Scientist: The target is a DUF7793 domain-containing protein from Cytophagales, possibly just one domain of it: MIRKQRETDKVKFRLGADKVLYIECAPNTIMTLQDGKESTKIGHELTEGKPHPLLCDLTNVVKMTQECRQHFAGPEHAEIFNKCALIITSPISRIIGNFFLGANKPLKPTKLFTSREAGLKWLKEK

The starting design is a 63-residue minibinder: SETDRFYAMREIEMDRVVPLKQRIERLERRGDNEQARRLRRILSAMIDRIEAKMDRFKEARSQ

The two are predicted to dock like this:
């Protein structure tokens, strides 16, 4: 049962009963810096400023600009989460996830997963 | 750095992937499925090549 969610033209956010913030995109989404900043603001609103585990499904993303990745790896975005599982089930999403870890080096624990189940398991570990 | 140059080149390669994917999807919506399938094979090969480069780069760093 979902109590808190938000949706933009590109991104859907859902705060689950398990306290995980679920993020996924519309098909063929291109994420720009402005989209990244908007996503962080919405995440902050839904979490009421308290860091949450983040499950971010990149499957539908076809591009994330370097500026957007730098934003998500940076200190402003780091305020909304304590761990981030990136779901990379498509070939393009695998490339984007590897860019993020290899080039941008996020400030909080961030790992890549090929299934939501594996990502959720990791997010719930102490 | 070498890492920065590596990822910058992959970014350039991926910039060519996005418009091709968009063109394929437009063809599919119009029902031009044979042309779409031909371009999807090209797209798949481009993506496989990028991933192979990334795998080799990561392997080389881990020894």
């Amino acid at each position: 049962m979902i109590r808190k969610q938000r949706e933009t033209d590109k991104v859907k956010f859902r705060l689950g009963a398990d306290k995980v913030l679920y993020i996924e995109c519309a098909p063929n989404t291109i994420m720009t810096l402005q989209d990244g900043k908007e996503s962080t603001k919405i995440g902050h609103e839904l979490t009421e400023g308290k860091p949450h585990p983040l499950l971010c499904d990149l499957t539908n993303v076809v591009k994330m600009t370097q500026e957007c990745r730098q934003h998500f790896a940076g200190p402003e975005h780091a305020e909304i989460f304590n761990k981030c599982a990136l779901i990379i089930t498509s070939p393009i999403s695998r490339i984007i996830g590897n860019f993020f870890l290899g080039a941008n080096k996020p400030l909080k624990p961030t790992k890549l997963f090929t299934s939501r189940e594996a990502g959720l398991k990791w997010l719930k570990e102490k | 750095s070498e890492t920065d140059r590596f990822y910058a080149m992959r970014e350039i390669e991926m910039d060519r992937v996005v418009p091709l994917k968009q063109r394929i999807e437009r063809l599919e919506r119009r029902g031009d499925n044979e042309q779409a399938r031909r371009l999807r094979r090209i797209l798949s090969a481009m993506i496989d090549r990028i991933e192979a480069k990334m795998d080799r780069f990561k392997e080389a760093r881990s020894q």

How does it sit?

Colleague: Every structure and binding effect here is computed, not measured. Two binder helices cover a hydrophobic patch. On the first, Y7, R10 and M14 meet target F99, while V17 and K21 touch target I92. On the second, I47 rests on target P91 and I92, and I50 and M54 on target I95. Around them, binder E11, D15 and E51 form salt bridges with target R69, K63 and R94, respectively.

Scientist: Binder E28, on the first helix, has no steady target contact. What does E28->R do?

Colleague: The mutant is predicted to bind worse, and its pose is uncertain. Reversing the charge may disfavor a partner bearing lysines and arginines, but no contact explains it.

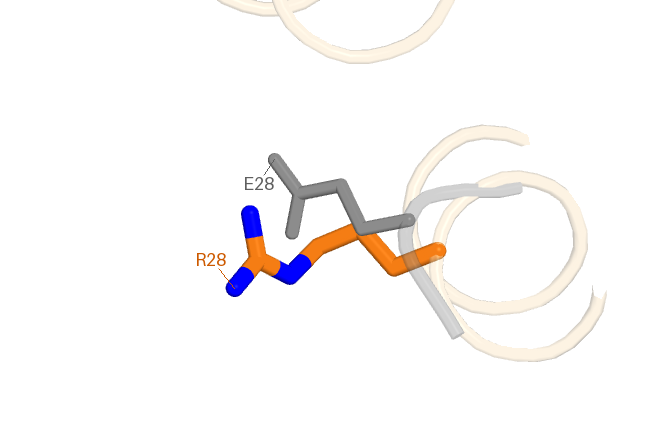
E28->R overlaid on the earlier pose, with the old side chain gray and the new one orange; target residues, otherwise blue, are too distant to draw. These views use one predicted model apiece and draw its polar contacts as dashes; the description keeps to bonds found in a majority of the models.

Scientist: What about Y7->W, E11->A and K58->R? Y7 touches target F99, G102 and A103, E11 pairs with target R69, and K58 hydrogen-bonds to target N98.

Colleague: The modelled interaction gets weaker, with no reliable placement. Alanine cannot keep the salt bridge, a plausible cost, though no substitution is isolated.

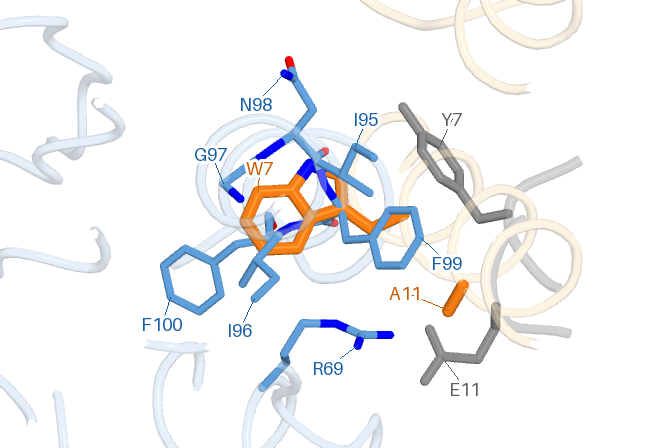
Y7->W and E11->A overlaid on the earlier pose, near target R69, N98 and F99.

Scientist: Suppose Y7->W and E11->A come with E25->V, where the glutamate hydrogen-bonds to target N28?

Colleague: This is expected to be a weaker binder. Its contacts are unresolved, but removing two carboxylates probably sacrifices polar anchors along the first helix.

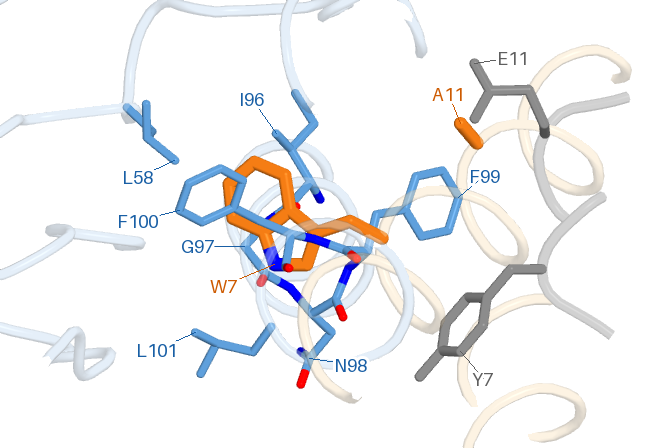
Y7->W and E11->A overlaid on the earlier pose, near target N98, F99 and F100.

Scientist: And M14->L with K58->Y? M14 lies against target I92, I95 and F99, and K58 bonds to target N98.

Colleague: The pair is predicted to be damaging, and the binder cannot be placed confidently. Leucine may fit the patch poorly, or tyrosine may fail to replace lysine's hydrogen bond.

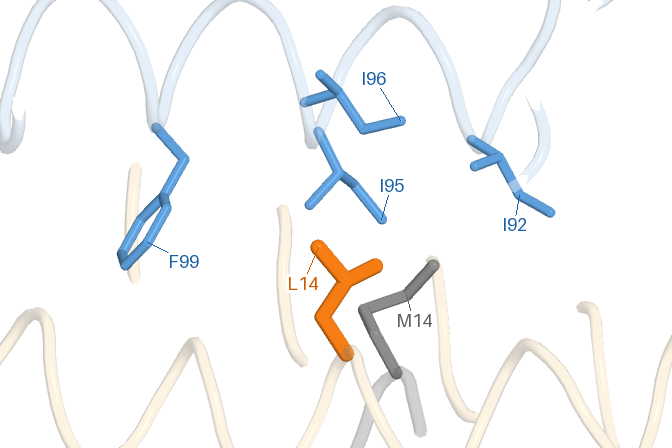
M14->L beside target I92, I95, I96 and F99.

Scientist: Y7 and M14 both touch target F99. What happens with Y7->W and M14->I?

Colleague: That mutant is predicted to bind better and becomes the best design so far, so both substitutions carry forward. W7 keeps target F99, G102 and A103, while I14 touches target I95 and F99 but not I92. The broader indole may cover the small glycine and alanine more fully, or isoleucine may fit more snugly; their contributions cannot be separated.

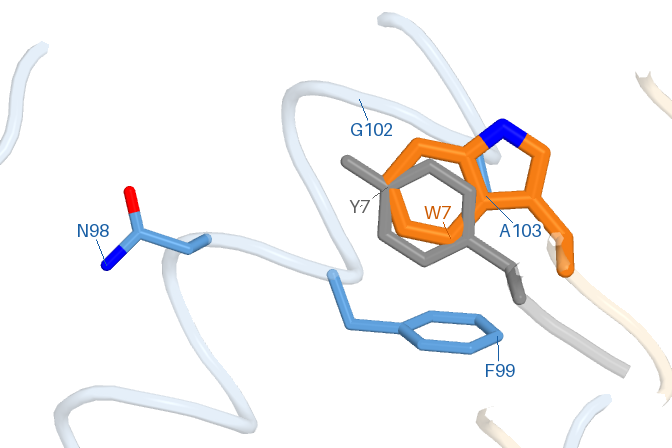
Y7->W beside target N98, F99, G102 and A103.

Scientist: In that design, V18 touches target V62, and A45 on the second helix has no lasting contact. How do V18->A and A45->R fare?

Colleague: The modelled interaction gets much weaker, without a dependable pose. Reduced packing or added positive charge could contribute, but the cause is unclear.

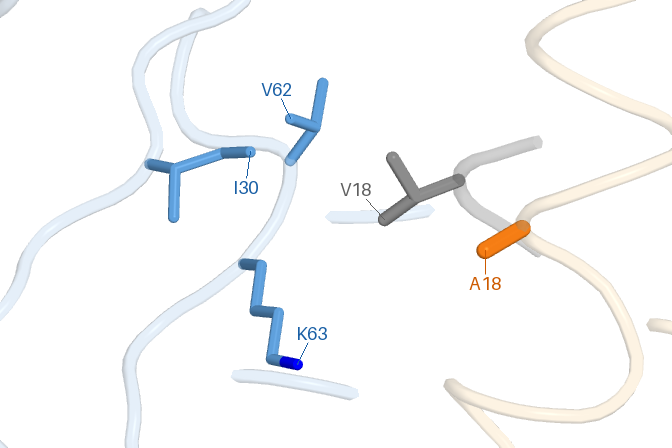
V18->A overlaid on the earlier pose, near target I30, V62 and K63.

Scientist: Take E11->D, D15->G and E25->P. The original acids engage target R69, K63 and N28, respectively, and E11 also touches target F99.

Colleague: Together they are predicted to be severely damaging. No trustworthy arrangement emerges. Glycine and proline tend to destabilize helices, and aspartate has less reach than glutamate, so both the helix and its polar contacts probably suffer.

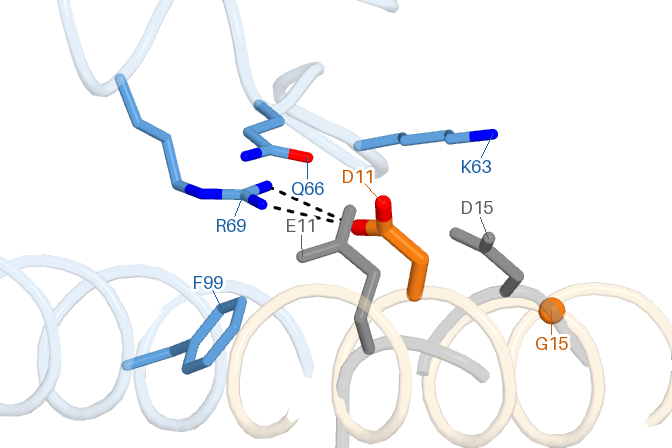
E11->D and D15->G with target K63, Q66, R69 and F99.

Scientist: What of D15->A and K21->I? D15 pairs with target K63, while K21 hydrogen-bonds to target N28 and lies along target V62 and I92.

Colleague: This is expected to be a far weaker binder, and its placement is doubtful. Lysine offers a greasy stem with a polar tip, and isoleucine cannot supply the tip. Removing the salt bridge may add to the cost.

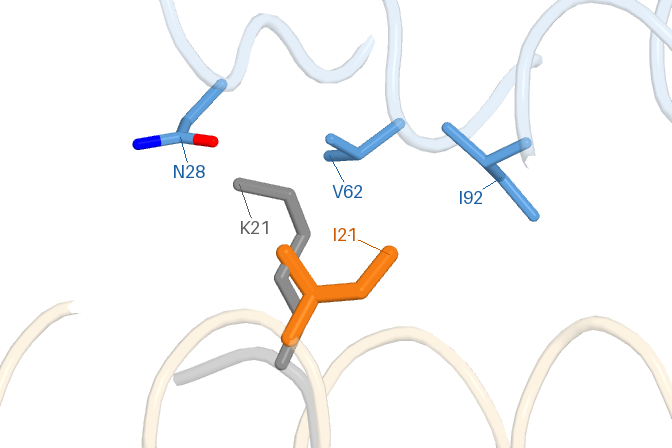
K21->I beside target N28, V62 and I92.

Scientist: How about K21->Y at that same site, with I47->W? I47 currently touches target P91, I92 and I95.

Colleague: The mutant is predicted to bind worse. Y21 retains lysine's partners, including the hydrogen bond, but W47 loses target P91, and binder V17 loses target I92. The bulky rings may disturb neighboring packing.

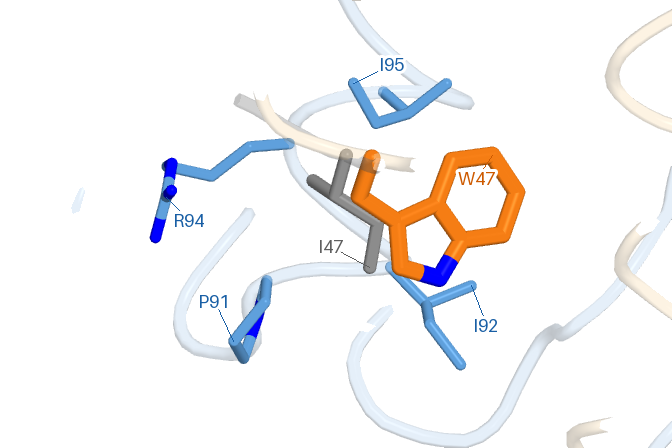
I47->W beside target P91, I92, R94 and I95.

Scientist: N33, on the binder's second helix, makes no steady contact. What does N33->H give?

Colleague: The modelled interaction gets weaker. Histidine doesn't engage the target either, so the contacts offer no explanation.

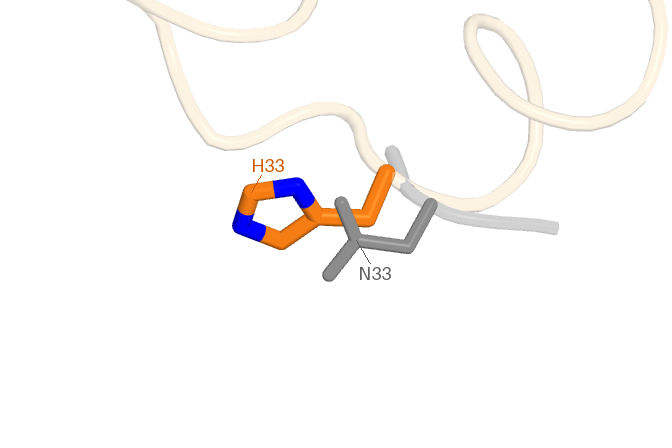
N33->H, with no target residue near enough to draw.

Scientist: R56, further along that helix, also lacks a regular target partner. What about R56->A?

Colleague: It is predicted to be advantageous and joins W7 and I14 in the best design so far. A56 has no steady contact, suggesting an indirect effect. Alanine favors helices, and less positive charge may suit this site's basic residues.

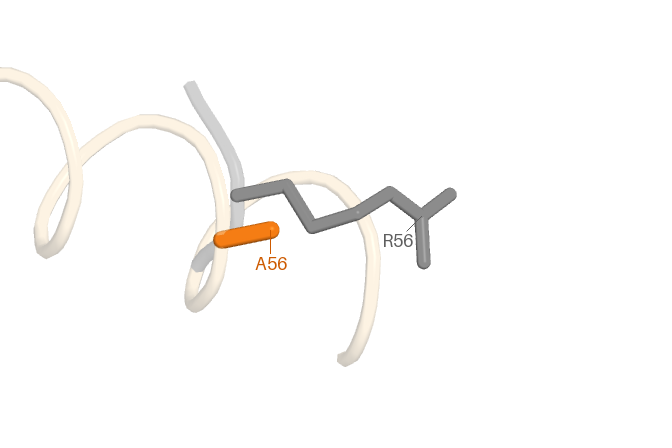
R56->A, with no target residue within drawing range.

Scientist: Consider W7->V, V18->D and E51->D. W7 covers target F99, G102 and A103, here also hydrogen-bonding to that glycine's backbone. V18 touches target V62 and K63, and E51 pairs with target R94.

Colleague: That combination is predicted to bind much worse, with no clear binding mode. Plausibly, valine cannot cover the indole's footprint, a charge sits badly against target V62, and the shorter acid struggles to reach target R94.

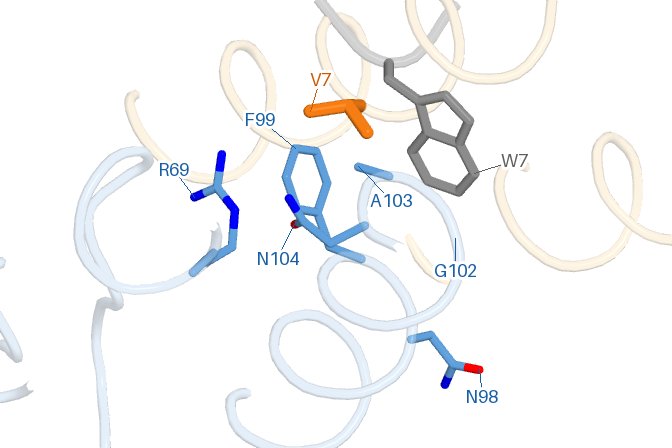
W7->V overlaid on the earlier pose, near target F99, G102 and A103.

Scientist: And E11->A with I47->V? E11 meets target R69 and F99, and I47 meets target P91, I92 and I95.

Colleague: A much weaker binder is expected, and its geometry is uncertain. Removing a salt bridge while trimming a hydrophobic side chain may loosen the hold of both helices.

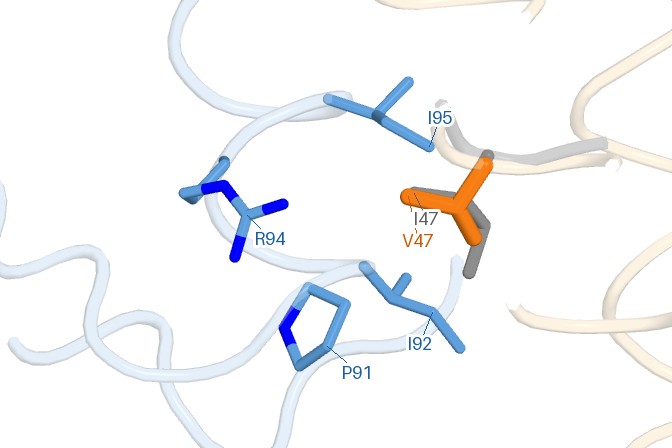
I47->V beside target P91, I92, R94 and I95.

Scientist: What follows from V18->Y, K21->I and I47->S? V18 and K21 share target V62, K21 bonds to target N28, and I47 sits on target P91, I92 and I95.

Colleague: These are predicted to be highly damaging, leaving no convincing pose. Tyrosine might crowd its site, isoleucine cannot make the hydrogen bond, and serine is probably too small and polar for the patch.

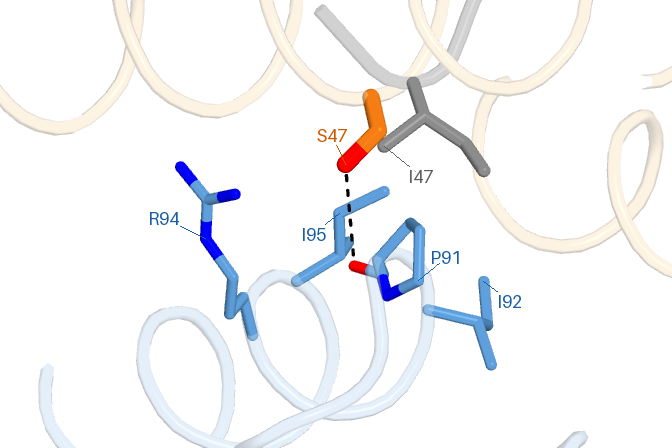
I47->S beside target P91, I92, R94 and I95.

Scientist: Suppose K21->Y accompanies E51->R? K21 contacts target N28, V62 and I92, and E51 bridges to target R94.

Colleague: The mutant is predicted to bind worse. Y21 keeps only target V62, R51 finds no steady partner, and binder D48 also loses a salt bridge to target R94. Repulsion between the arginines is a likely contributor.

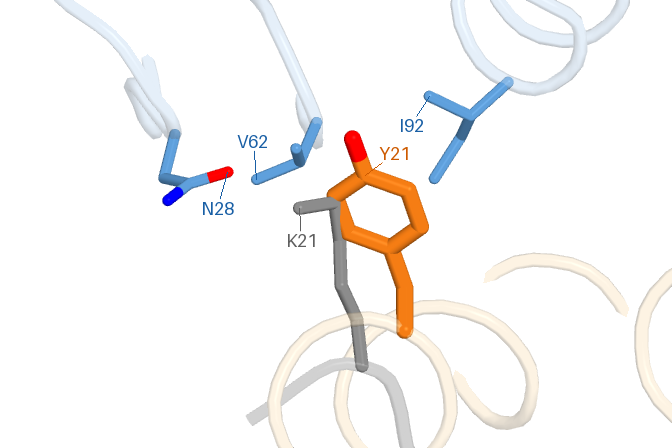
K21->Y beside target N28, V62 and I92.

Scientist: What does I47->V do alone, where isoleucine touches target P91, I92 and I95?

Colleague: The modelled interaction gets far weaker. Valine retains target P91 and I95 but loses I92, suggesting that isoleucine's extra carbon matters in this background.

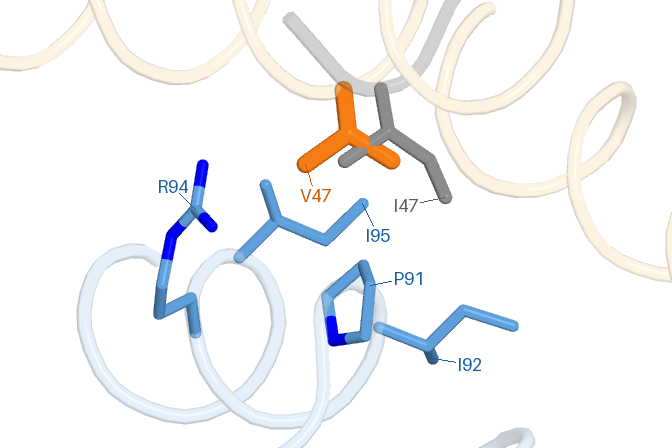
I47->V with target P91, I92, R94 and I95.

Scientist: And M9->E, V18->A and I47->V together? M9, on the first helix, has no steady contact, V18 touches target V62 and K63, and I47 touches target P91, I92 and I95.

Colleague: This is expected to be a much stronger binder, and all three substitutions enter the best design so far. E9 has no steady partner, A18 keeps target V62, and V47 keeps target P91 and I95. Binder D15 and D48 lose their salt bridges, so the contacts don't explain the gain. Glutamate may improve the overall charge match, but M9->E is never isolated. Since the other two substitutions appear in mutants predicted to bind far worse, context seems important.

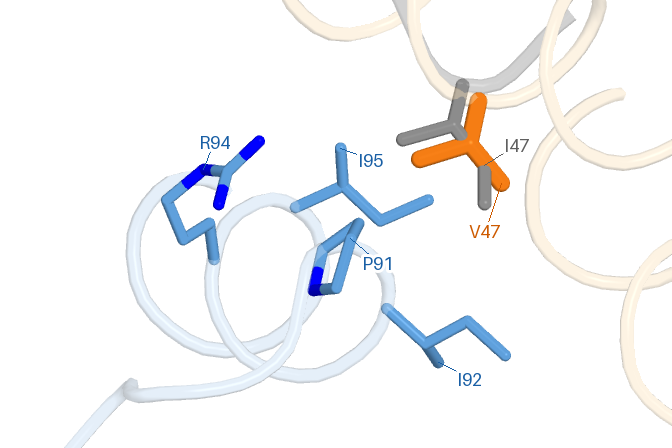
I47->V near target P91, I92, R94 and I95.

Scientist: Binder I14 now touches only target F99. What about I14->Y?

Colleague: It is predicted to be damaging. Y14 reaches target K63, I95, I96 and F99 and hydrogen-bonds to the backbone of target M64. Binder W7 gains target N98 and binder D15 regains its salt bridge, but binder A18 loses target V62. Accommodating the ring may shift the helix at a cost that outweighs the added contacts.

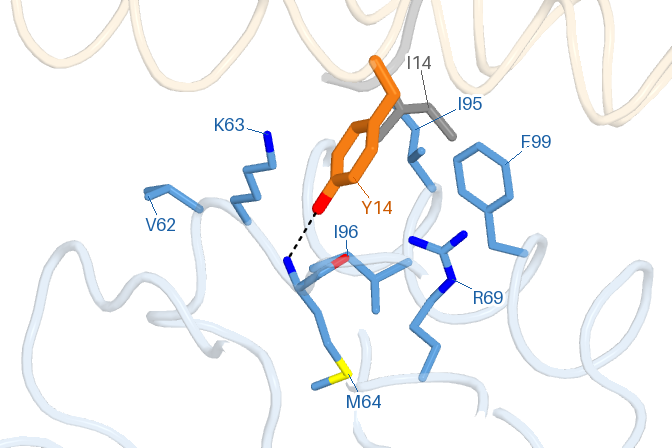
I14->Y among target K63, M64, I95, I96 and F99.

Scientist: Which design comes out best overall?

Colleague: The one carrying Y7->W, M9->E, M14->I, V18->A, I47->V and R56->A, which is predicted to bind far better than the start and has a confidently modelled interface: SETDRFWAEREIEIDRVAPLKQRIERLERRGDNEQARRLRRILSAMVDRIEAKMDAFKEARSQ

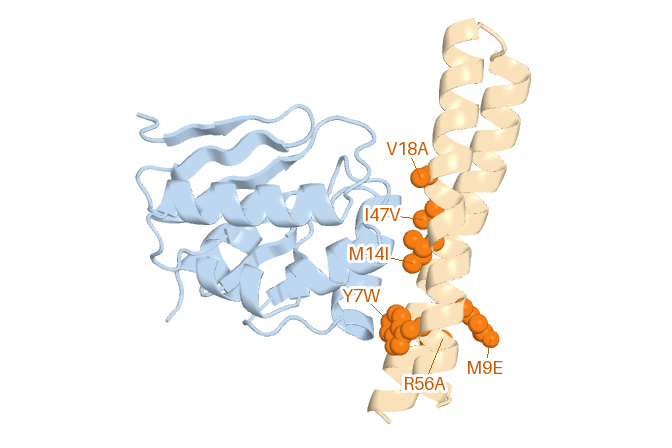
The whole final complex, with the target pale blue, the binder pale orange and side chains that differ from the start as orange spheres.

Scientist: So what does this target want from a binder?

Colleague: The predictions favor closely fitted hydrophobic packing: binder W7 and I14, advantageous as a pair, on target F99, binder V17 on target I92, and binder V47, I50 and M54 on target I95. Binder positions 18 and 47 suit modest aliphatic side chains, although alanine and valine there are favored only together and alongside E9.

Around that core, they favor glutamates at binder positions 11 and 51 facing target R69 and R94, binder K21 and E25 bonding to target N28, and binder K58 bonding to target N98. Less positive charge away from the interface may also help. They argue against combinations that strip those polar anchors, put glycine or proline in the first helix, or place polar groups at 18 or 47, and against large rings at 14, 21 or 47, even when these add contacts.